# Minibinder interface with a Dyadobacter ECF sigma factor

The target is the RNA polymerase sigma-24 subunit, ECF subfamily, from Dyadobacter, or possibly one domain of it. The site is mostly helical and mixes nonpolar side chains with charged ones.

Target sequence: MNRVDVRYREDELVMMLKANNRSAFEFLYDHYSAALYGVVLRIVREEECAADVLQDSFLKIWRNIGSYSAEKGTLFTWMLNIARNTAIDKLRVEAKIERNVVRLDLPGGIAHEVADGSNYALFEIDVKTWVGRLAPDRRMPIELVYLHGYTHEEAAKVLSIPLGTLKSRVRKGLQELRSVFSTPEIQLKIA

Starting binder, with 63 residues in three helices: MSKEKRKLYTLFFRLANDLYDVMEGNIEELKEMLEFFAKMSKSKEFAEISKLFVKIKKEEQKQ

Predicted structure:
């Protein structure tokens, strides 16, 4: 039985947010933080910076919800724009301080910590089987980047190949996964 | 958002972005493939992020 309240949640949520309702703010964060994080992460490219920008974005949303109206677009679009602009402003500030933070070499090993166990349950069962169908020179690049969380640069260093070669192998690997997805075997499982 | 959840979402958004690029922006094909990944992974988080990613890309294409 489908619920009808999905069609009316945005209007009610906006009204509660404008009234400073704490439960509405918790709902907003719980349901929208992932999307805003994804938009911010694409722009600033670093996890810790993205987390800071996400927090700032929600503070701005809270402070400015009183001026939101449906004429400005959906609540989602309005929030995406705030998050995007906050991330861009963060980059502009960092660009003006460019000589210090972005250029400092930090010791390697961050990818090893990311790879050490945050994701194994997701990728162990069916994804390993699927990745196993890839040609060998594409299998390891895909595993390093998507199962173990290495950046392209880090994966290239681990495999001792040029960055351009690593990027090409990742792209070809994803194209092969796309082809496997289109096979009758997989399409029957989806049905 | 916990540090573990951020790492997971970072991987999920990276995978979704890279598949989107491989599919040359074909959102409908991407949606089907992400739904398949979500079903096979049995991850509620990936299913949620997949739906959000598709929504974001549709919104961006309107602009």
């Amino acid at each position: 039985m489908n619920r009808v309240d999905v069609r009316y949640r945005e209007d009610e949520l906006v009204m509660m947010l404008k009234a400073n309702n704490r439960s509405a703010f918790e709902f907003l964060y719980d349901h929208y933080s992932a999307a805003l994080y994804g938009v911010v992460l694409r722009i600033v490219r670093e996890e810790e910076c993205a987390a800071d920008v996400l927090q700032d974005s929600f503070l701005k949303i809270w402070r400015n919800i009183g001026s939101y109206s449906a004429e400005k677009g959906t609540l989602f679009t309005w929030m995406l724009n705030i998050a995007r602009n906050t991330a861009i402003d963060k980059l502009r500030v960092e660009a003006k301080i460019e000589r210090n933070v972005v250029r400092l070499d930090l010791p390697g090993g961050i990818a090893h910590e990311v790879a050490d166990g945050s994701n194994y349950a997701l990728f162990e069962i069916d994804v390993k089987t699927w990745v196993g169908r890839l040609a060998p020179d594409r299998r390891m690049p895909i595993e390093l980047v998507y199962l173990h969380g290495y950046t392209h640069e880090e994966a290239a260093k681990v495999l001792s190949i040029p960055l351009g070669t690593l990027k090409s192998r990742v792209r070809k690997g994803l194209q092969e996964l796309r082809s496997v997805f289109s096979t009758p075997e997989i399409q029957l499982k989806i049905a | 958002m916990s540090k573990e959840k951020r790492k997971l979402y970072t991987l999920f958004f990276r995978l979704a972005n890279d598949l989107y690029d491989v599919m040359e922006g074909n959102i409908e094909e991407l949606k089907e493939m992400l739904e398949f990944f979500a079903k096979m992974s049995k991850s509620k988080e990936f299913a949620e992020i997949s739906k959000l990613f598709v929504k974001i890309k549709k919104e961006e294409q309107k602009q």

All structures and binding changes here come from computational modelling, not measurement. Each variant makes replacements in the reference, the best binder so far.

## Helices 1 and 2 along the target surface

L8I with V22S is predicted to be harmless, with no clear gain, so the starting binder remains the reference. In helix 1, Ile8 only grazes target Leu122, where Leu8 has no steady partner. Ser22 trades valine's packing on target Leu174 and Gln175 for Arg171, and its backbone hydrogen bond moves from Arg178 to Gln175.

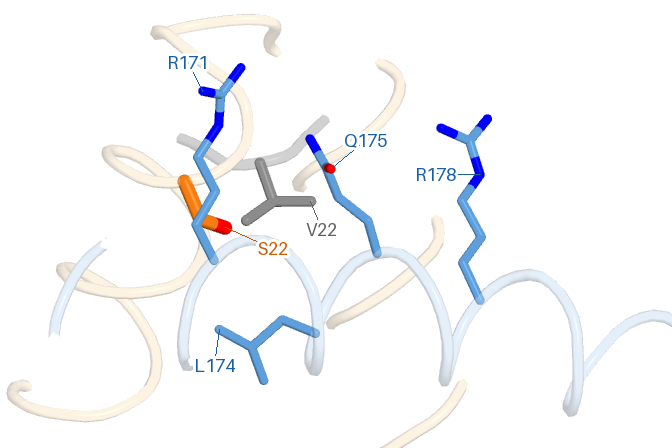
V22S beside target Arg171, Leu174, Gln175 and Arg178, with the old side chain gray, the new one orange and target residues blue. In every panel, a dashed line is a polar contact in that particular model; the description keeps to bonds found in a majority of the models.

D18L with F36N is predicted to boost binding greatly and becomes the reference. Leu18 gives up aspartate's hydrogen bond to target Tyr146 but packs against both that ring and Leu177, plausibly suiting this nonpolar patch better than a charge. In helix 2, Asn36 loses phenylalanine's contacts with target Trp130, Phe181, Ile186 and Ile190. The binder shifts, and this variant alone cannot apportion the credit.

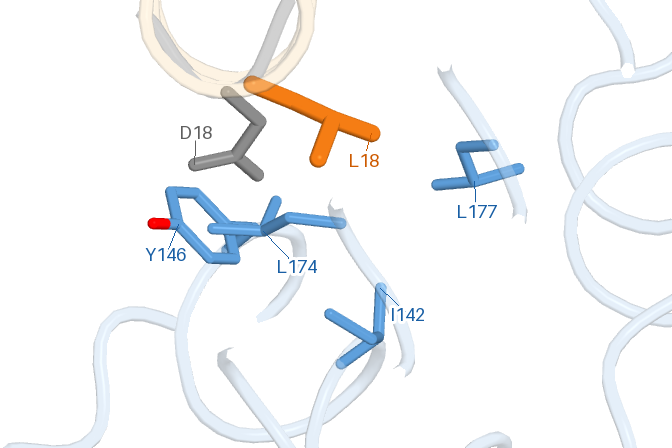
D18L with target Ile142, Tyr146, Leu174 and Leu177, the old binder overlaid on the new pose.

With Y9A, the modelled interface improves, and this replacement is also carried forward. Tyr9 lies against target Ala34 and Tyr37, whereas Ala9 touches only Ala34. Removing the ring may let the binder settle differently: it shifts, and its Met1 gains packing on target Tyr29 and Ala34.

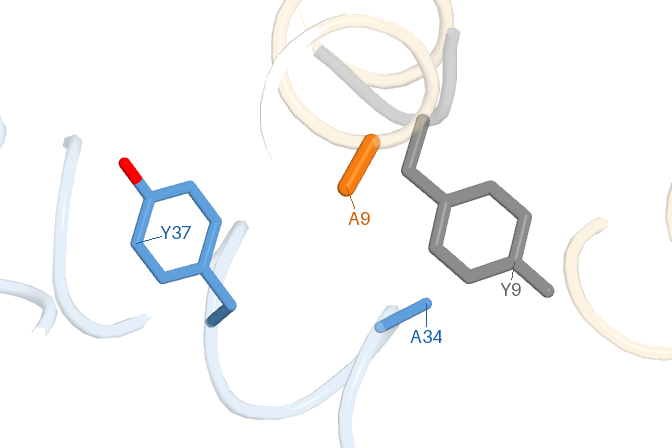
Y9A next to target Ala34 and Tyr37.

## The target-facing side of helix 1

L8R with N17P is predicted to diminish binding and is dropped. Leu8 now packs on target Val114 and Tyr120, and arginine keeps only Tyr120. Pro17 still meets target Arg42, as asparagine does, but proline lacks the backbone NH that a helix needs, so distortion may contribute.

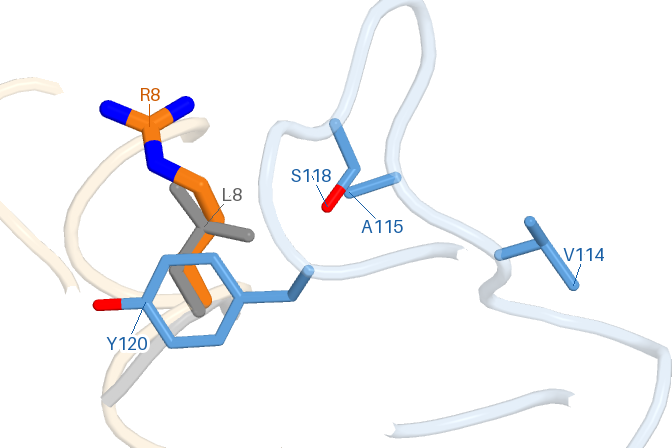
L8R among target Val114, Ala115, Ser118 and Tyr120.

The modelled interaction gets much weaker with L8P and E59M. Pro8 merely brushes target Glu113 and Tyr120, while Met59, in helix 3, loses glutamate's hydrogen bond and packing with target Thr77. The binder moves and its Met1 leaves target Tyr29 and Ser33. A disturbed helix or the lost polar contact could be responsible.

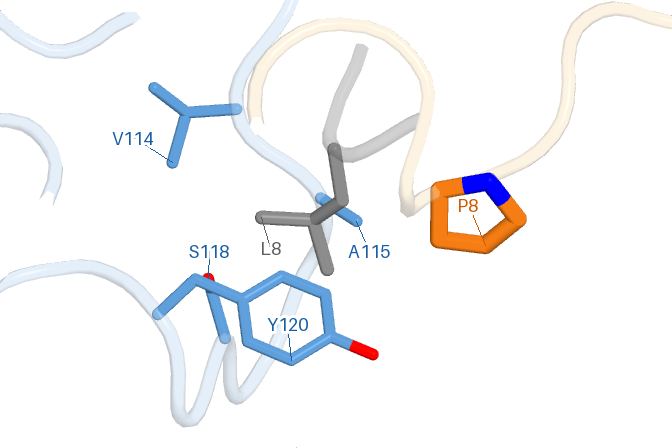
L8P with target Val114, Ala115, Ser118 and Tyr120.

F13W with N17D is predicted to be very harmful. Trp13 keeps phenylalanine's contacts with target Ala35, Gly38 and Val39 and adds Arg42, with which Asp17 forms a salt bridge. Those apparent gains do not explain the result, although binder Leu19 and Met33 both lose target Trp130.

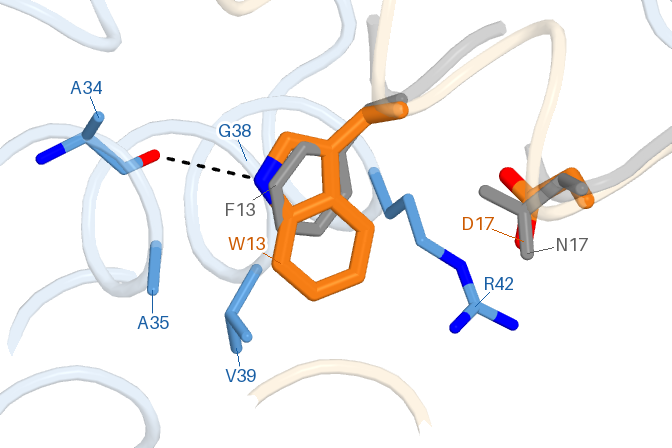
F13W and N17D near target Ala34, Ala35, Gly38, Val39 and Arg42.

## Helix 1 near target Tyr146 and Leu174

For L15I with V22R, the modelled interface deteriorates sharply, and no reliable binding arrangement emerges. In the reference, Leu15 rests on target Phe123, Glu124 and Val127, and Val22 nestles among Leu174, Leu177, Arg178 and Phe181. A long, positive arginine may fit poorly where the small serine was tolerated earlier, though isoleucine's different branching could also matter.

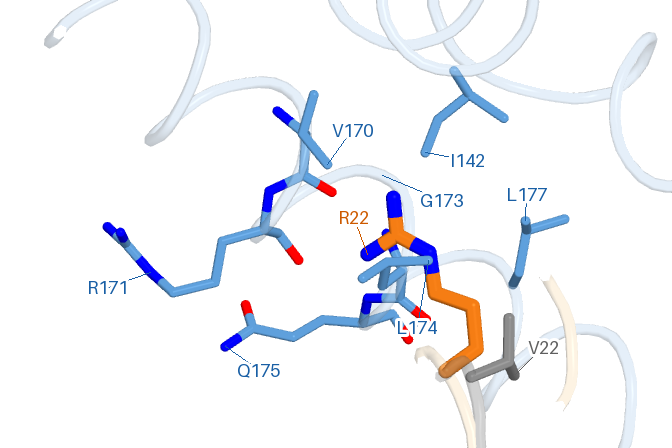
V22R overlaid on the earlier pose, with target residues including Arg171, Leu174, Gln175 and Leu177.

L18D alone is predicted to diminish binding. Aspartate recovers its hydrogen bond to target Tyr146 but lacks leucine's packing on Ile142 and Leu177, and the binder shifts. This isolates a benefit of Leu18 and suggests that nonpolar packing is worth more here than the hydrogen bond.

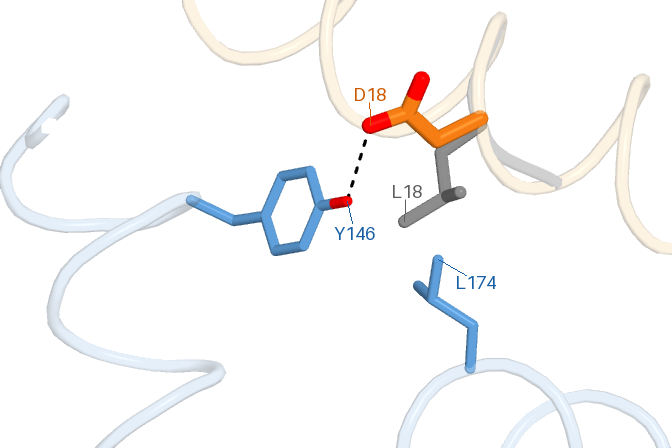
L18D beside target Tyr146 and Leu174, the old binder overlaid on the new pose.

Combining N17P with L18D makes the modelled interaction far weaker, with no dependable placement of the binder. In the reference, these positions touch target Arg42 and the patch around Tyr146, respectively. The decline exceeds that of L18D alone, consistent with proline disrupting helix 1.

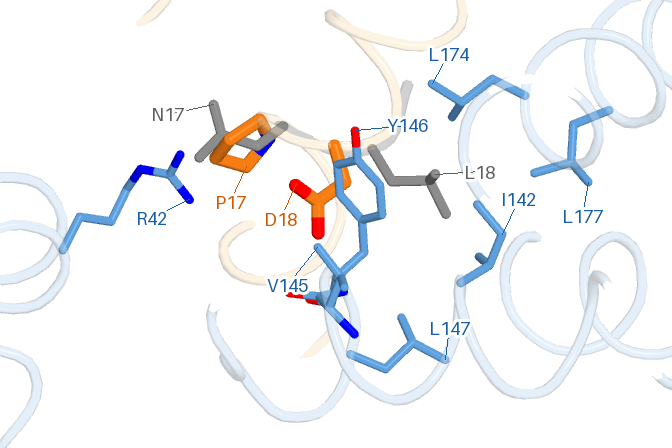
L18D and N17P overlaid on the earlier pose, with target residues including Arg42, Ile142, Tyr146 and Leu177.

L18D with N36F is predicted to diminish binding severely. Asp18 again keeps target Tyr146 but loses Ile142 and Leu177. Phe36 regains packing around target Trp130 and Phe181, giving up the hydrogen bond that Asn36 now makes to the Ile190 backbone. Because this fares worse than L18D alone, asparagine appears preferable at position 36, at least alongside Asp18.

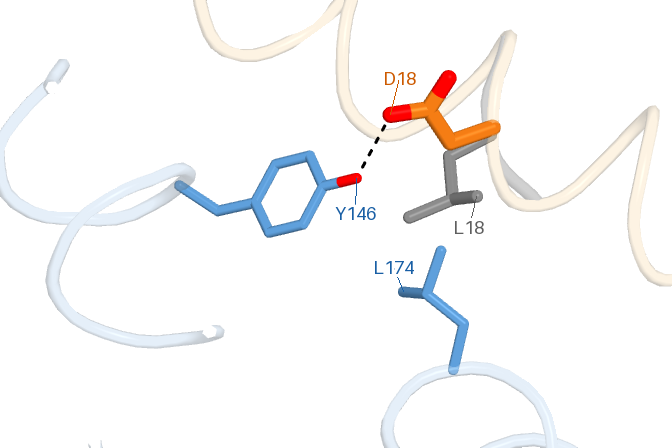
L18D in the variant with N36F, showing target Tyr146 and Leu174 and the old binder overlaid on the new pose.

## Contacts from helices 1 and 3

The modelled interface deteriorates greatly with T10I and E59H. Thr10 packs on target Leu41 and Glu59 hydrogen-bonds to target Thr77, but neither new side chain finds a steady partner, and the binder shifts. Both variants that replace Glu59 fare badly, though each carries another change.

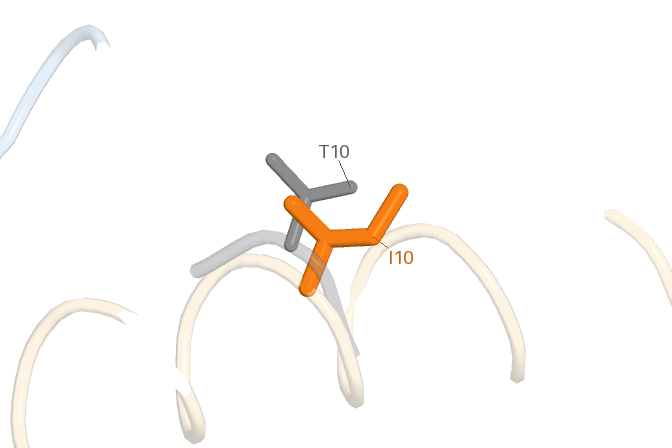
T10I with the old binder overlaid on the new pose and no target residue near enough to draw.

R14L with L52T is also predicted to be very harmful. Leu14 still touches target Leu147, but loses arginine's hydrogen bond to that backbone and its packing on His148. In helix 3, Thr52 meets target His31 instead of leucine's partners Tyr32, Ala35 and Phe76. The binder shifts, and either loss could underlie the decline.

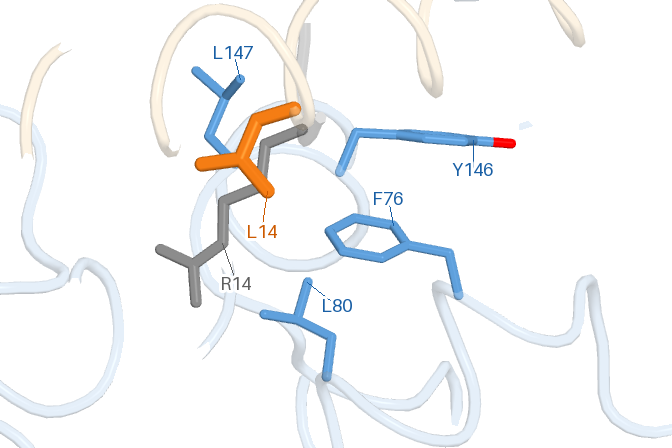
R14L with target Phe76, Leu80, Tyr146 and Leu147, the old binder overlaid on the new pose.

N17Q is predicted to be harmless but no advance, so Asn17 stays. The longer amide keeps the packing on target Arg42 and adds a hydrogen bond to it. Losses elsewhere, including binder Leu19 against target Val127, may offset that addition.

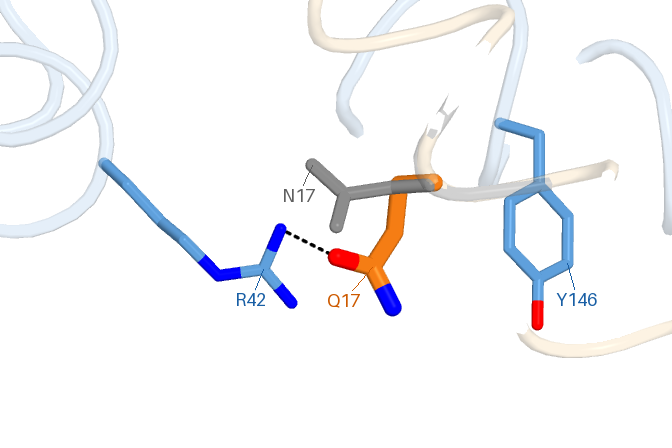
N17Q beside target Arg42 and Tyr146.

## Helices 1 and 2 near target Phe123 and Trp130

With R14F and M33R, the modelled interaction gets far weaker and no convincing pose is found. Phenylalanine's side chain cannot reproduce the hydrogen bond from Arg14 to the target Leu147 backbone. Arg33 would put a charge where methionine packs on target Trp130, Phe181 and Ile190. Either mismatch could be the cause.

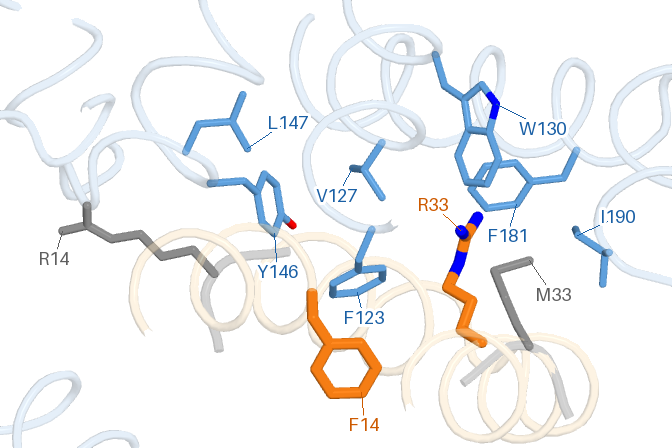
R14F and M33R overlaid on the earlier pose, with target residues including Trp130, Leu147, Phe181 and Ile190.

L11S with M40A leaves predicted binding about level, and the reference stands. Ser11 exchanges leucine's packing on target Val114 and Glu124 for contact with Phe123 and a hydrogen bond to the Asn119 backbone. Met40 only skims target Leu122 and Lys189, so Ala40, with no steady partner, probably sacrifices little.

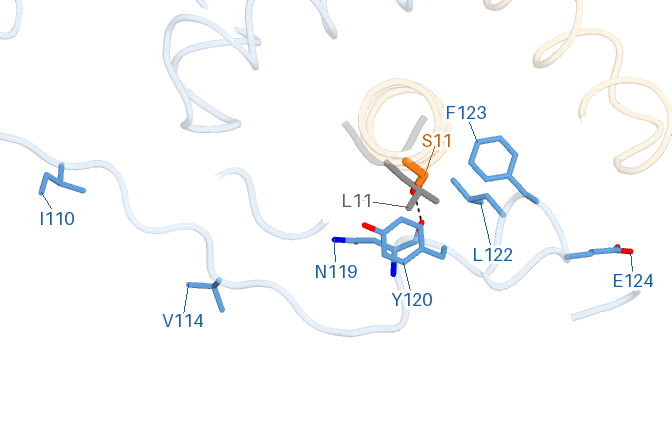
L11S among target residues including Val114, Asn119, Phe123 and Glu124.

A16V with F37I is predicted to diminish binding greatly. Ala16 lightly touches target Phe123, a contact valine does not keep. In helix 2, Phe37 spans target Leu122, Phe123, Asp126 and Trp130, while isoleucine reaches only Ile125 and Trp130 in a shifted pose. Lost aromatic packing and added bulk at position 16 are both plausible causes.

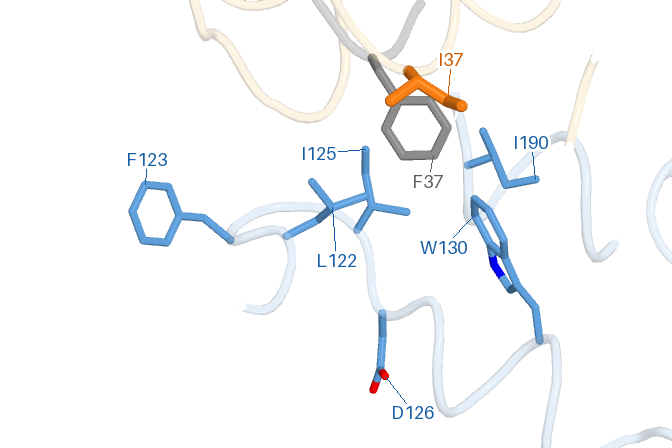
F37I with target Leu122, Phe123, Ile125, Asp126, Trp130 and Ile190.

A16I on its own makes the modelled interface deteriorate sharply. Ile16 has no steady target contact, and nearby binder residues Leu15, Leu18 and Leu19 lose target Glu124, Ile142 and Phe123, respectively. As with valine, a larger, branched side chain may disturb how helix 1 sits.

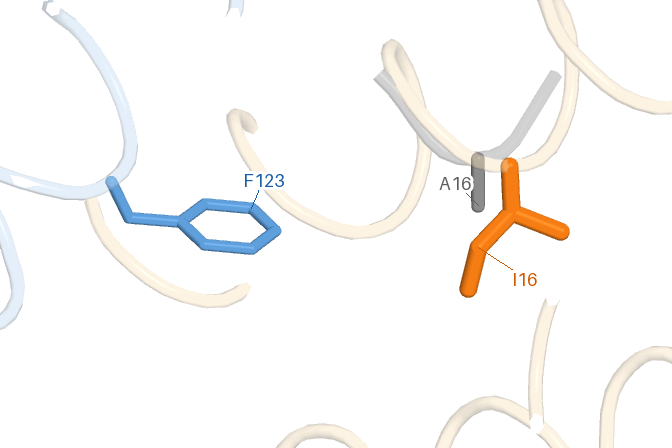
A16I near target Phe123.

## What the target wants

The best design carries Y9A, D18L and F36N. Its interface is modelled with confidence, and it is predicted to bind far better than the starting binder.

Final sequence: MSKEKRKLATLFFRLANLLYDVMEGNIEELKEMLENFAKMSKSKEFAEISKLFVKIKKEEQKQ

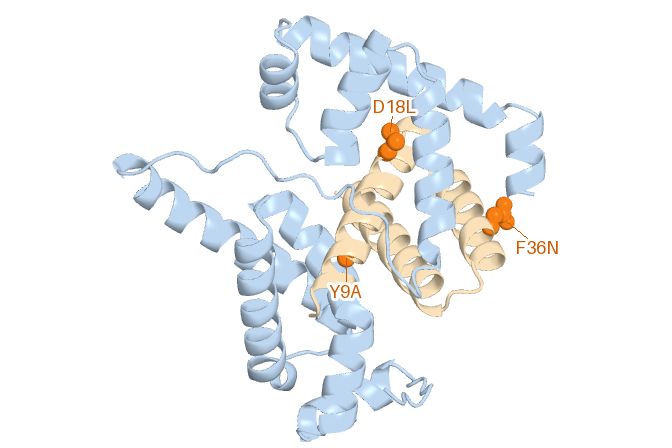
The final complex, with the target pale blue, the binder pale orange and side chains that differ from the start as orange spheres.

The predictions favor a nonpolar face on binder helix 1, with leucine at position 18 against target Ile142, Tyr146 and Leu177, and small alanines at positions 9 and 16. Each of these preferences rests on a single replacement.

Evidence from paired replacements is less certain. It supports keeping binder Phe13 against target Gly38 and Val39; Leu15, Val22, Met33 and Phe37 on the surface spanning target Phe123, Trp130 and Phe181; and Leu52 against target Phe76. It also favors binder Arg14 and Asn36, which hydrogen-bond to the target backbone, and Glu59, which pairs with target Thr77. Binder positions 11 and 40 appear tolerant, and position 17 accepts either amide.

The predictions argue against proline in helix 1, branched bulk at position 16, aspartate at position 18 and, more tentatively, arginine at positions 22 and 33. An extra hydrogen bond or salt bridge is not expected to help if nonpolar packing is lost with it.